The target is Gar1, the H/ACA RNA-protein complex protein from Fervidicoccus fontis.

Target sequence: MVKVLLKKLGVIEKVATNNLLLVKITDSKNIPNIGNRVLLPDFRGFGKVMDVIGNVNNPYAVIKPFKKEEDLSKYIGQVLLVDERTFTSRKKK

Starting antibody Fv (heavy chain H:, light chain L:, each numbered sequentially; target residues take no prefix): VH: EVQLVESGPGLVQPSQSLSITCTVSGFSLTSVNVHWVRQSPGKGLEWLGVILTDSSGAYNAAFISRLSITKDNSKSQVFFKMNSLQPNDTAVYYCDRDIDEENKTGYWGQGTLVTVSA VL: DVLMTQSPLSLPVSLGDQASISCRSSQTINENGGEIQIEWYLQKPGQSPKLLIYKNSNRAYGVPDRFSGSGSGTDFTLKISRVEAEDLGVYYCFQGGQGPPTFGGGTKLEIK

Folding the sequences together gives this model.
């Protein structure tokens, strides 16, 4: 069966201002690009990467959900996936 | 030699949980994804989900509320657990892996029949 | 999700005939590295599905050259140039390029 090209981005850790979410990036060596789409584990589109912040050892992705919702705190602990083709390795040359 | 073998209960009572173990050999679960597929008279072949090399699961949306796929890399085992089975969940359940493009070969288990009594 | 519609549902043939099986997707199938993520499987009674074609047109190991896959966009075809008895069974198309993977409903290749 063809390889599913998904990779774990990380787990939603915090709700930020302006309806944004902070995701602790699981693999600090594989940073997503700004504008990348992020998915729920059931392949539903969840949002996009707006920024990557934090230090090299503890990076966070700033995620803007596609769906407007009043209470984003329900997503804390949610795993997000991203298309593997869009990851950038920090050690790639 | 690459091999995948499903081991399941055969018969399940309605509303009970199903557990199937896929035991793999000839490759590492850290290098290759493993998929779950079932085949039934009513729905044909259905892709159910995958356990990724990083141990994340991805799922068919129709099943995600009652399905969990996990693995133990050191034991070369993938675990399939589905809750709340009903008679229309009667199917042959397969595990299969990512295509080996180097050897131009696909690998599927033989499948295990699960019957949910009416 | 991408719906894969196969036609015909049943394809009666005589040995030596050419056979053609169609699979249509409800959405364009995305390419990966310029390669269309379409697969074709043959399932014989009592067996698991066997890979015939991957990436739309590549034959799997040991698959005879009388099998060929082609197509693009939403329209995909498996052709068998000269049907042999060992080719009988149910053929499935499969897509892995768009959203969750999905299978076609199957086409039974059988003797007239």
């Amino acid at each position: 069966m063809v390889k599913v090209l998904l990779k774990k981005l990380g787990v939603i850790e915090k709700v930020a201002t302006n309806n944004l979410l902070l995701v602790k990036i699981t693999d600090s060596k594989n940073i997503p690009n700004i504008g990348n789409r992020v998915l729920l584990p059931d392949f539903r589109g969840f949002g996009k990467v707006m920024d990557v912040i934090g230090n090299v050892n503890n990076p966070y992705a700033v995620i803007k959900p596609f769906k407007k919702e009043e209470d984003l705190s329900k997503y804390i602990g949610q795993v997000l996936l991203v298309d593997e083709r869009t990851f950038t390795s920090r050690k790639k040359k | 030699e690459v091999q995948l073998v499903e081991s399941g209960p055969g018969l399940v009572q309605p509303s009970q949980s199903l557990s199937i173990t896929c035991t793999v050999s000839g490759f590492s679960l850290t290098s290759v994804n493993v998929h779950w597929v079932r085949q039934s008279p009513g729905k044909g072949l259905e892709w159910l989900g995958v356990i990724l090399t990083d141990s994340s699961g991805a799922y068919n949306a129709a099943f995600i509320s009652r399905l969990s796929i996990t693995k133990d890399n050191s034991k070369s085992q993938v675990f399939f657990k589905m809750n709340s089975l009903q008679p229309n969940d009667t199917a042959v359940y397969y595990c299969d892996r990512d295509i080996d493009e180097e050897n131009k070969t696909g690998y599927w288990g033989q499948g295990t029949l699960v019957t949910v009594s009416a | 999700d991408v719906l894969m519609t196969q036609s015909p549902l049943s394809l009666p043939v005589s040995l030596g005939d050419q056979a053609s099986i169609s699979c249509r997707s409800s959405q364009t199938i995305n390419e990966n590295g310029g390669e269309i993520q379409i697969e074709w499987y043959l399932q014989k009674p009592g067996q698991s599905p066997k890979l015939l074609i991957y990436k739309n047109s590549n034959r799997a190991y040991g698959v005879p050259d009388r099998f060929s896959g082609s197509g693009s966009g939403t329209d995909f075809t498996l052709k068998i140039s000269r049907v042999e008895a060992e080719d009988l069974g149910v053929y499935y198309c499969f897509q892995g390029g768009q959203g969750p993977p999905t299978f076609g409903g199957g086409t039974k290749l059988e003797i007239k």

All structures and binding changes described here are computed predictions, not experimental observations.

The L:Gly99Thr mutant was predicted to be a far worse binder than the running best, which was the starting design. This CDR-L3 glycine only grazed Phe43. Threonine rested against Phe43 and hydrogen-bonded to its backbone, but the neighboring L:Pro100 lost its own contact with that residue. A branched side chain may have distorted a loop that relied on glycine's flexibility.

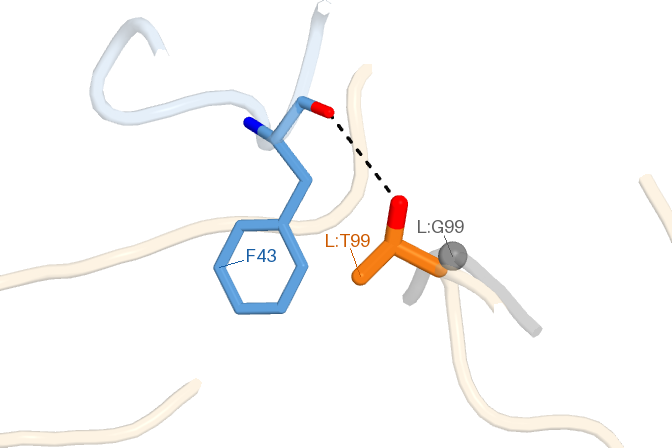
L:Gly99Thr beside target Phe43, with the old side chain in gray, the new one in orange and the target in blue. These views use one predicted model apiece and draw its polar contacts as dashes; a bond that most other predictions lack is treated as absent in the text.

With L:Gly96Ser in place, the binder underperformed the running best in the prediction. Both residues at this CDR-L3 position only brushed Val2. L:Tyr41 gained a hydrogen bond to the Met1 backbone, but L:Gln37 and L:Phe94 both came away from Val2. The packing around that valine was apparently worth more than the new bond.

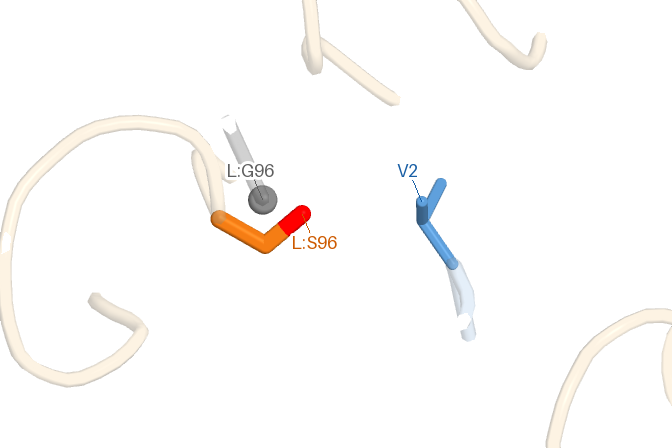
L:Gly96Ser with target Val2.

Against the target, H:Asn33Phe was predicted to perform far worse than the running best. The CDR-H1 asparagine had sat at the edge of Lys3 and Val4. The mutant gave no reliable bound structure, so it is only a guess that the ring was too bulky for that spot.

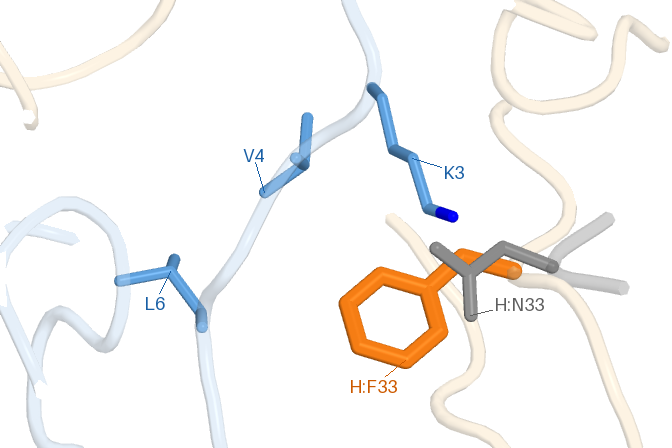
H:Asn33Phe with target Lys3, Val4 and Leu6.

H:Tyr59Leu made for a much worse predicted binder than the running best. The CDR-H2 tyrosine had formed a main-chain hydrogen bond with Pro41, and the leucine mutant could not be docked with confidence. Leucine offers the same backbone groups, so that bond alone does not explain the loss.

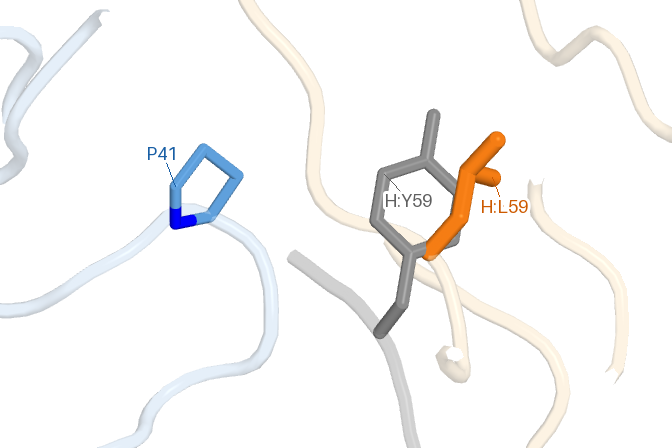
H:Tyr59Leu with target Pro41.

With H:Ile99Thr, the modelled binder fell far short of the running best. This CDR-H3 isoleucine had held Met1 through both a backbone hydrogen bond and side-chain packing. The mutant's placement was uncertain. Threonine keeps the branching but is smaller and polar, which probably made it a poor neighbor for methionine.

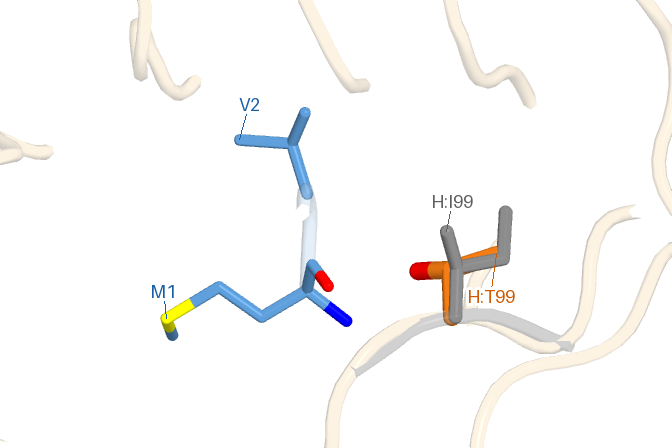
H:Ile99Thr laid onto the earlier design's pose, with target Met1 and Val2.

The double mutant L:Ile29Val plus L:Pro100Trp was predicted to perform better than the running best, and both mutations were carried forward. Position 29 in CDR-L1 had no lasting target contact with either residue. In CDR-L3, tryptophan took over proline's place against Phe43. A broad aromatic surface plausibly suits that phenylalanine, but the mutations were never separated, so neither can be given the credit.

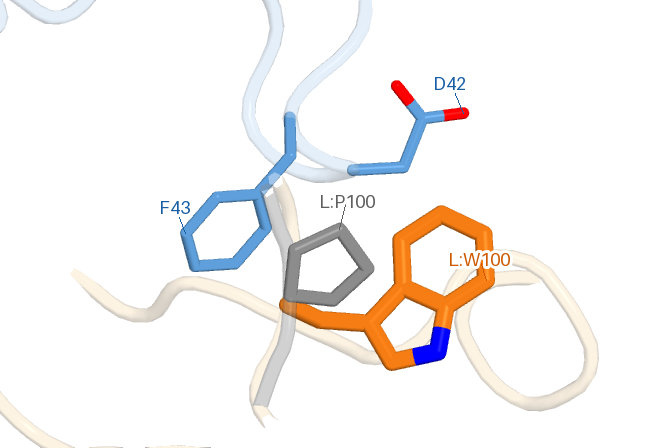
L:Pro100Trp with target Asp42 and Phe43.

The H:Asp98Asn mutant was a far worse binder than the running best by prediction. The CDR-H3 residue lay against Lys3 both before and after, but the binder shifted on the target. As the two side chains are nearly the same shape, the negative charge probably mattered, whether for attracting the lysine or for organizing the loop.

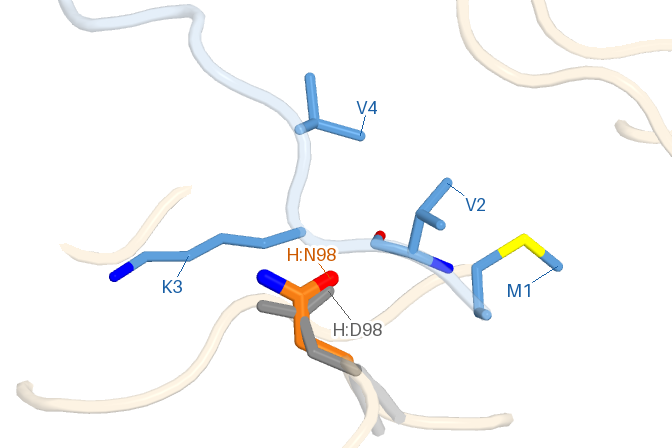
H:Asp98Asn with target Met1, Val2, Lys3 and Val4.

With H:Ser56Asp in place, the binder was computed to lag far behind the running best. The CDR-H2 serine leaned on Lys8, and aspartate kept that contact while adding a salt bridge to it. The contacts do not account for the drop, though the cost of fitting in a larger, strongly hydrated group may have outweighed the charge pairing.

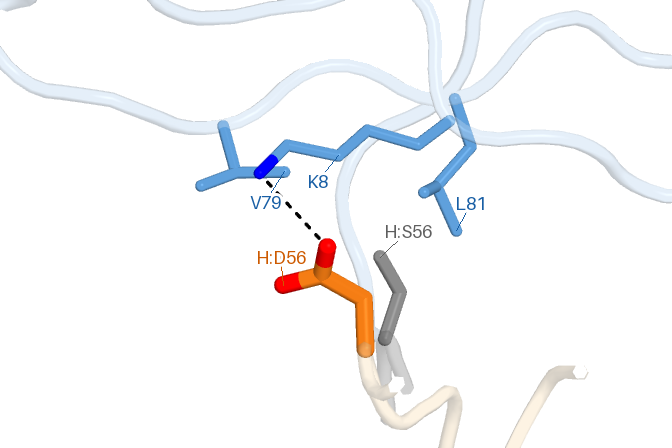
H:Ser56Asp with target Lys8, Val79 and Leu81.

Together, H:His35Phe and H:Tyr59Trp were predicted to perform far worse than the running best. In CDR-H1, phenylalanine touched Met1 and Val4 just as histidine had. Tryptophan kept the backbone bond to Pro41 and now also lay against that proline, while framework residue H:Ile64 lost contact with it. The larger ring may simply have displaced an existing partner, but either mutation could have caused the loss.

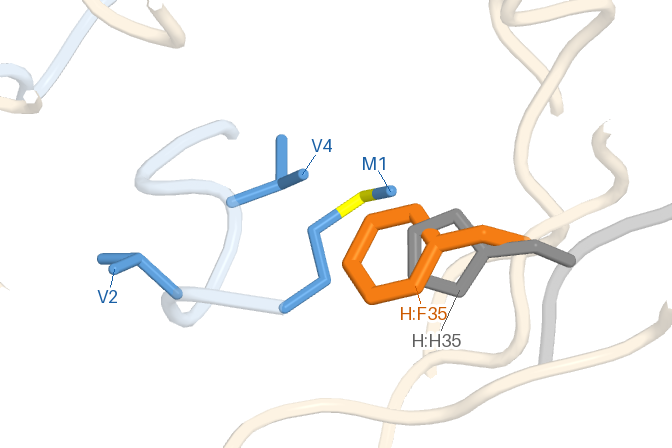
H:His35Phe with target Met1, Val2 and Val4.

H:Asp96Phe gave a worse predicted binder than the running best. The CDR-H3 aspartate had sat against Met1, whereas phenylalanine made no stable target contact. Framework residues H:Trp47, H:Trp108 and L:Phe103 all lost Met1 as well. The bulky ring seems to have disrupted the methionine's pocket between the two chains, despite being hydrophobic itself.

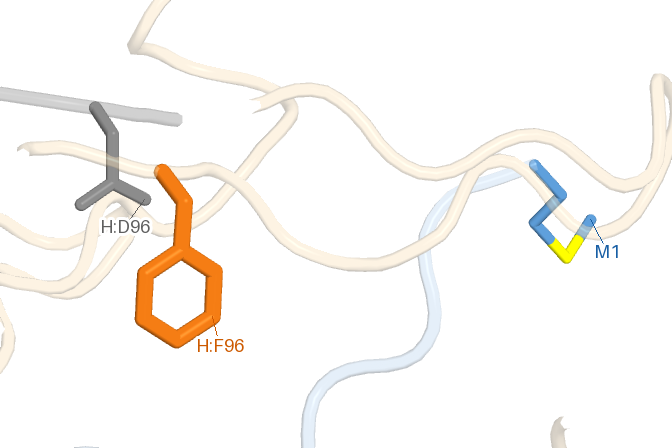
H:Asp96Phe with target Met1.

With H:Ser56Asn, the binder badly underperformed the running best in the model. Asparagine stayed against Lys8, as serine had. Since this neutral residue fared poorly just as aspartate did, size or polarity looked a likelier problem here than negative charge.

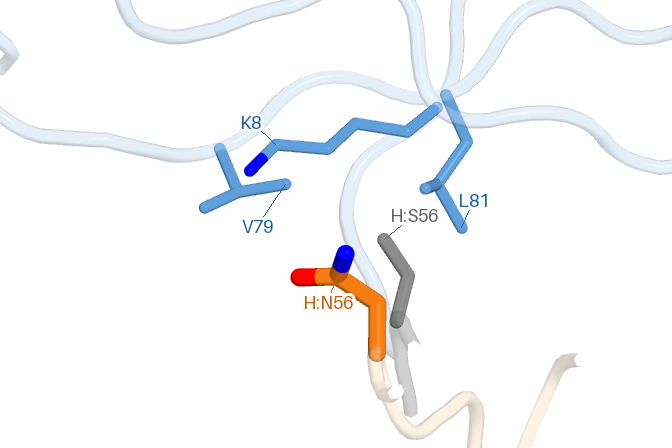
H:Ser56Asn with target Lys8, Val79 and Leu81.

Against the target, H:Ser56Ala was predicted to perform better than the running best, and it was kept. Alanine retained the Lys8 contact without serine's hydroxyl. Taken with the aspartate and asparagine mutants, this suggested a preference for a small, nonpolar side chain. Much of a lysine is hydrocarbon, and a methyl group can rest against it without having to shed tightly bound water.

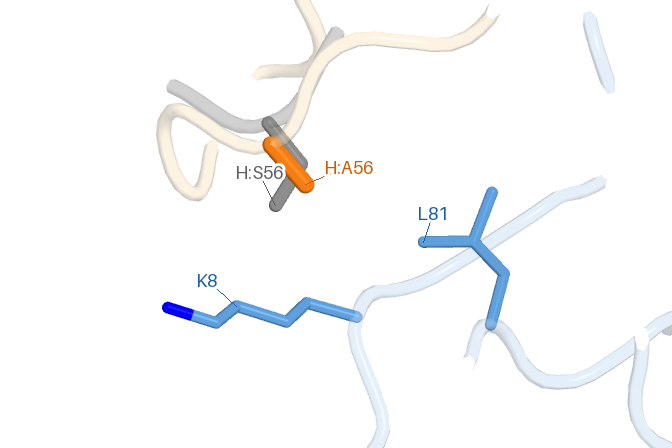
H:Ser56Ala with target Lys8 and Leu81.

The L:Glu31Gln mutant was predicted to be about as good a binder as the running best, and it was not adopted. The CDR-L1 glutamate had been near the like-charged Asp83. Glutamine removed that pairing and made only glancing contact with Arg85. Any repulsion was presumably weak, perhaps because water screened it.

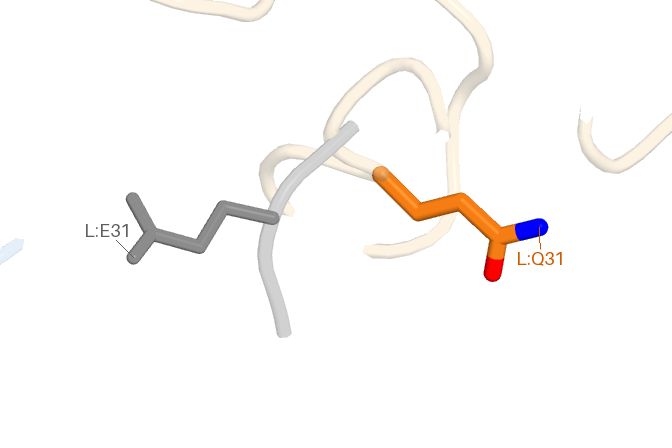
L:Glu31Gln, with the old binder laid onto the new pose and no target residue near enough to draw.

With H:Tyr59Asn and L:Gly34Ser in place, the binder was expected to underperform the running best. Asparagine preserved the main-chain bond to Pro41. In CDR-L1, serine hydrogen-bonded to the backbone of Arg85, which glycine had only skimmed. These contacts do not explain the decline, and the two effects cannot be separated. Still, every mutant that replaced H:Tyr59 lost ground, hinting that its side chain helped support the loop.

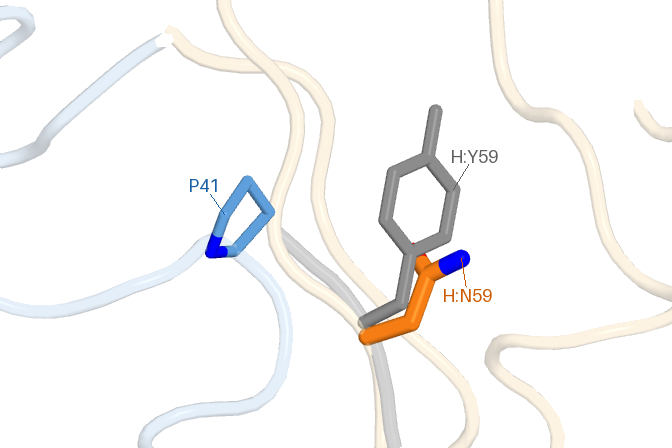
H:Tyr59Asn with target Pro41.

H:Gly57Leu performed worse than the running best in the prediction. Like the glycine, leucine at this CDR-H2 position made only marginal contact with Pro41 and Leu81. Meanwhile H:Asp54 lost both its packing against Lys8 and its hydrogen bond to that residue's backbone. The glycine probably allowed the loop shape that brought H:Asp54 to the target.

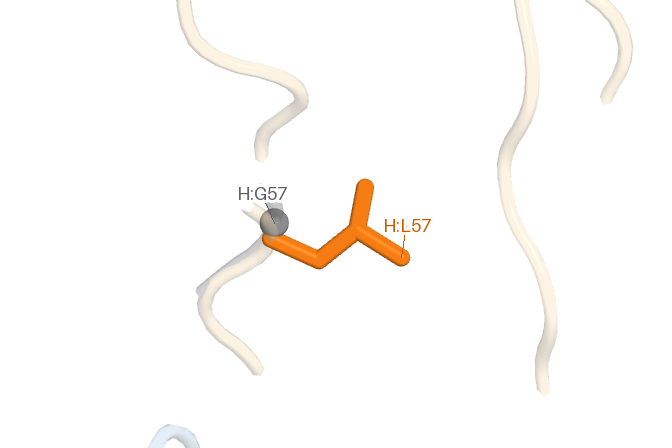
H:Gly57Leu, with no target residue near enough to draw.

The L:Phe94Leu mutant was a better predicted binder than the running best and took its place. The CDR-L3 phenylalanine had touched Met1 and Val2, while leucine touched only Met1. H:Ile99 and L:Glu39 also gave up their packing against Met1, but L:Pro101 now reached Val2 and Val4. Removing the ring may have let the target's N-terminal segment settle more comfortably against CDR-L3.

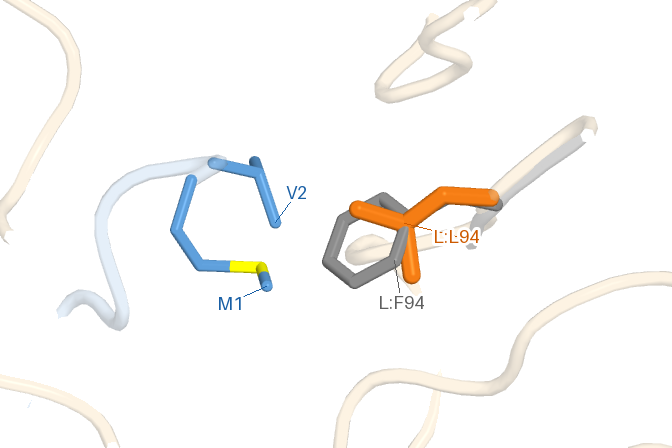
L:Phe94Leu with target Met1 and Val2.

With L:Leu94Thr in place, the binder roughly matched the running best in the model, and leucine was retained. Threonine had no persistent target contact, but L:Glu39 regained its packing against Met1. This suggested that the earlier gain came more from making room than from leucine's own contact with the methionine.

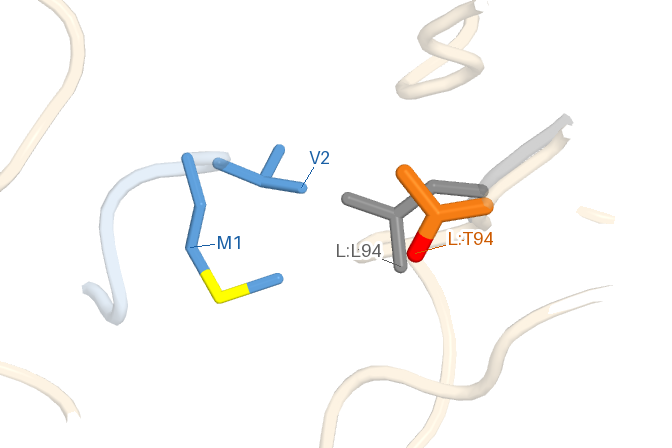
L:Leu94Thr with target Met1 and Val2.

The best design overall carried H:Ser56Ala, L:Ile29Val, L:Phe94Leu and L:Pro100Trp. It was predicted to bind far better than the starting design, with a confidently modelled interface.

Final sequence: VH: EVQLVESGPGLVQPSQSLSITCTVSGFSLTSVNVHWVRQSPGKGLEWLGVILTDSAGAYNAAFISRLSITKDNSKSQVFFKMNSLQPNDTAVYYCDRDIDEENKTGYWGQGTLVTVSA VL: DVLMTQSPLSLPVSLGDQASISCRSSQTVNENGGEIQIEWYLQKPGQSPKLLIYKNSNRAYGVPDRFSGSGSGTDFTLKISRVEAEDLGVYYCLQGGQGWPTFGGGTKLEIK

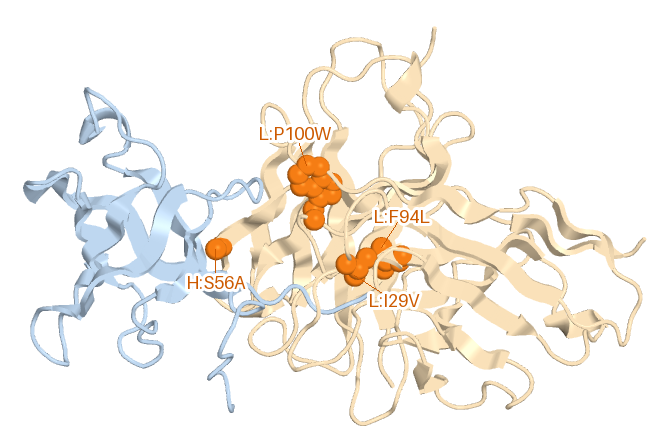
The whole final complex, with the target in pale blue, the binder in pale orange and the side chains that differ from the start as orange spheres.

The predictions favored a binder that cradles the target's N-terminal residues without crowding them. Met1 sat among H:His35, H:Trp47, H:Trp108, L:Leu94 and L:Phe103, with its backbone held by H:Asp96, H:Arg97 and H:Ile99. Val2 was met by L:Gln37, L:Glu39 and L:Pro101. In this region the model preferred aspartate at H:96, an acidic residue at H:98 beside Lys3, hydrophobic isoleucine at H:99, and something smaller than phenylalanine at L:94.

Farther along, Lys8 was best served by a small nonpolar residue at H:56, with H:Asp54 bonding to its backbone. The Pro41 to Phe43 loop was held by H:Tyr59 and H:Ile64 and by nonpolar surface from H:Trp47, H:Ala58 and L:Trp100, though that last residue was only tested alongside L:Val29.

The predictions argued against phenylalanine at H:33 or H:96, larger polar residues at H:56, and replacing H:Tyr59 or the glycines at H:57, L:96 and L:99. They also gave little reason to chase an extra hydrogen bond or salt bridge, since several mutants gained one and were still predicted to bind worse.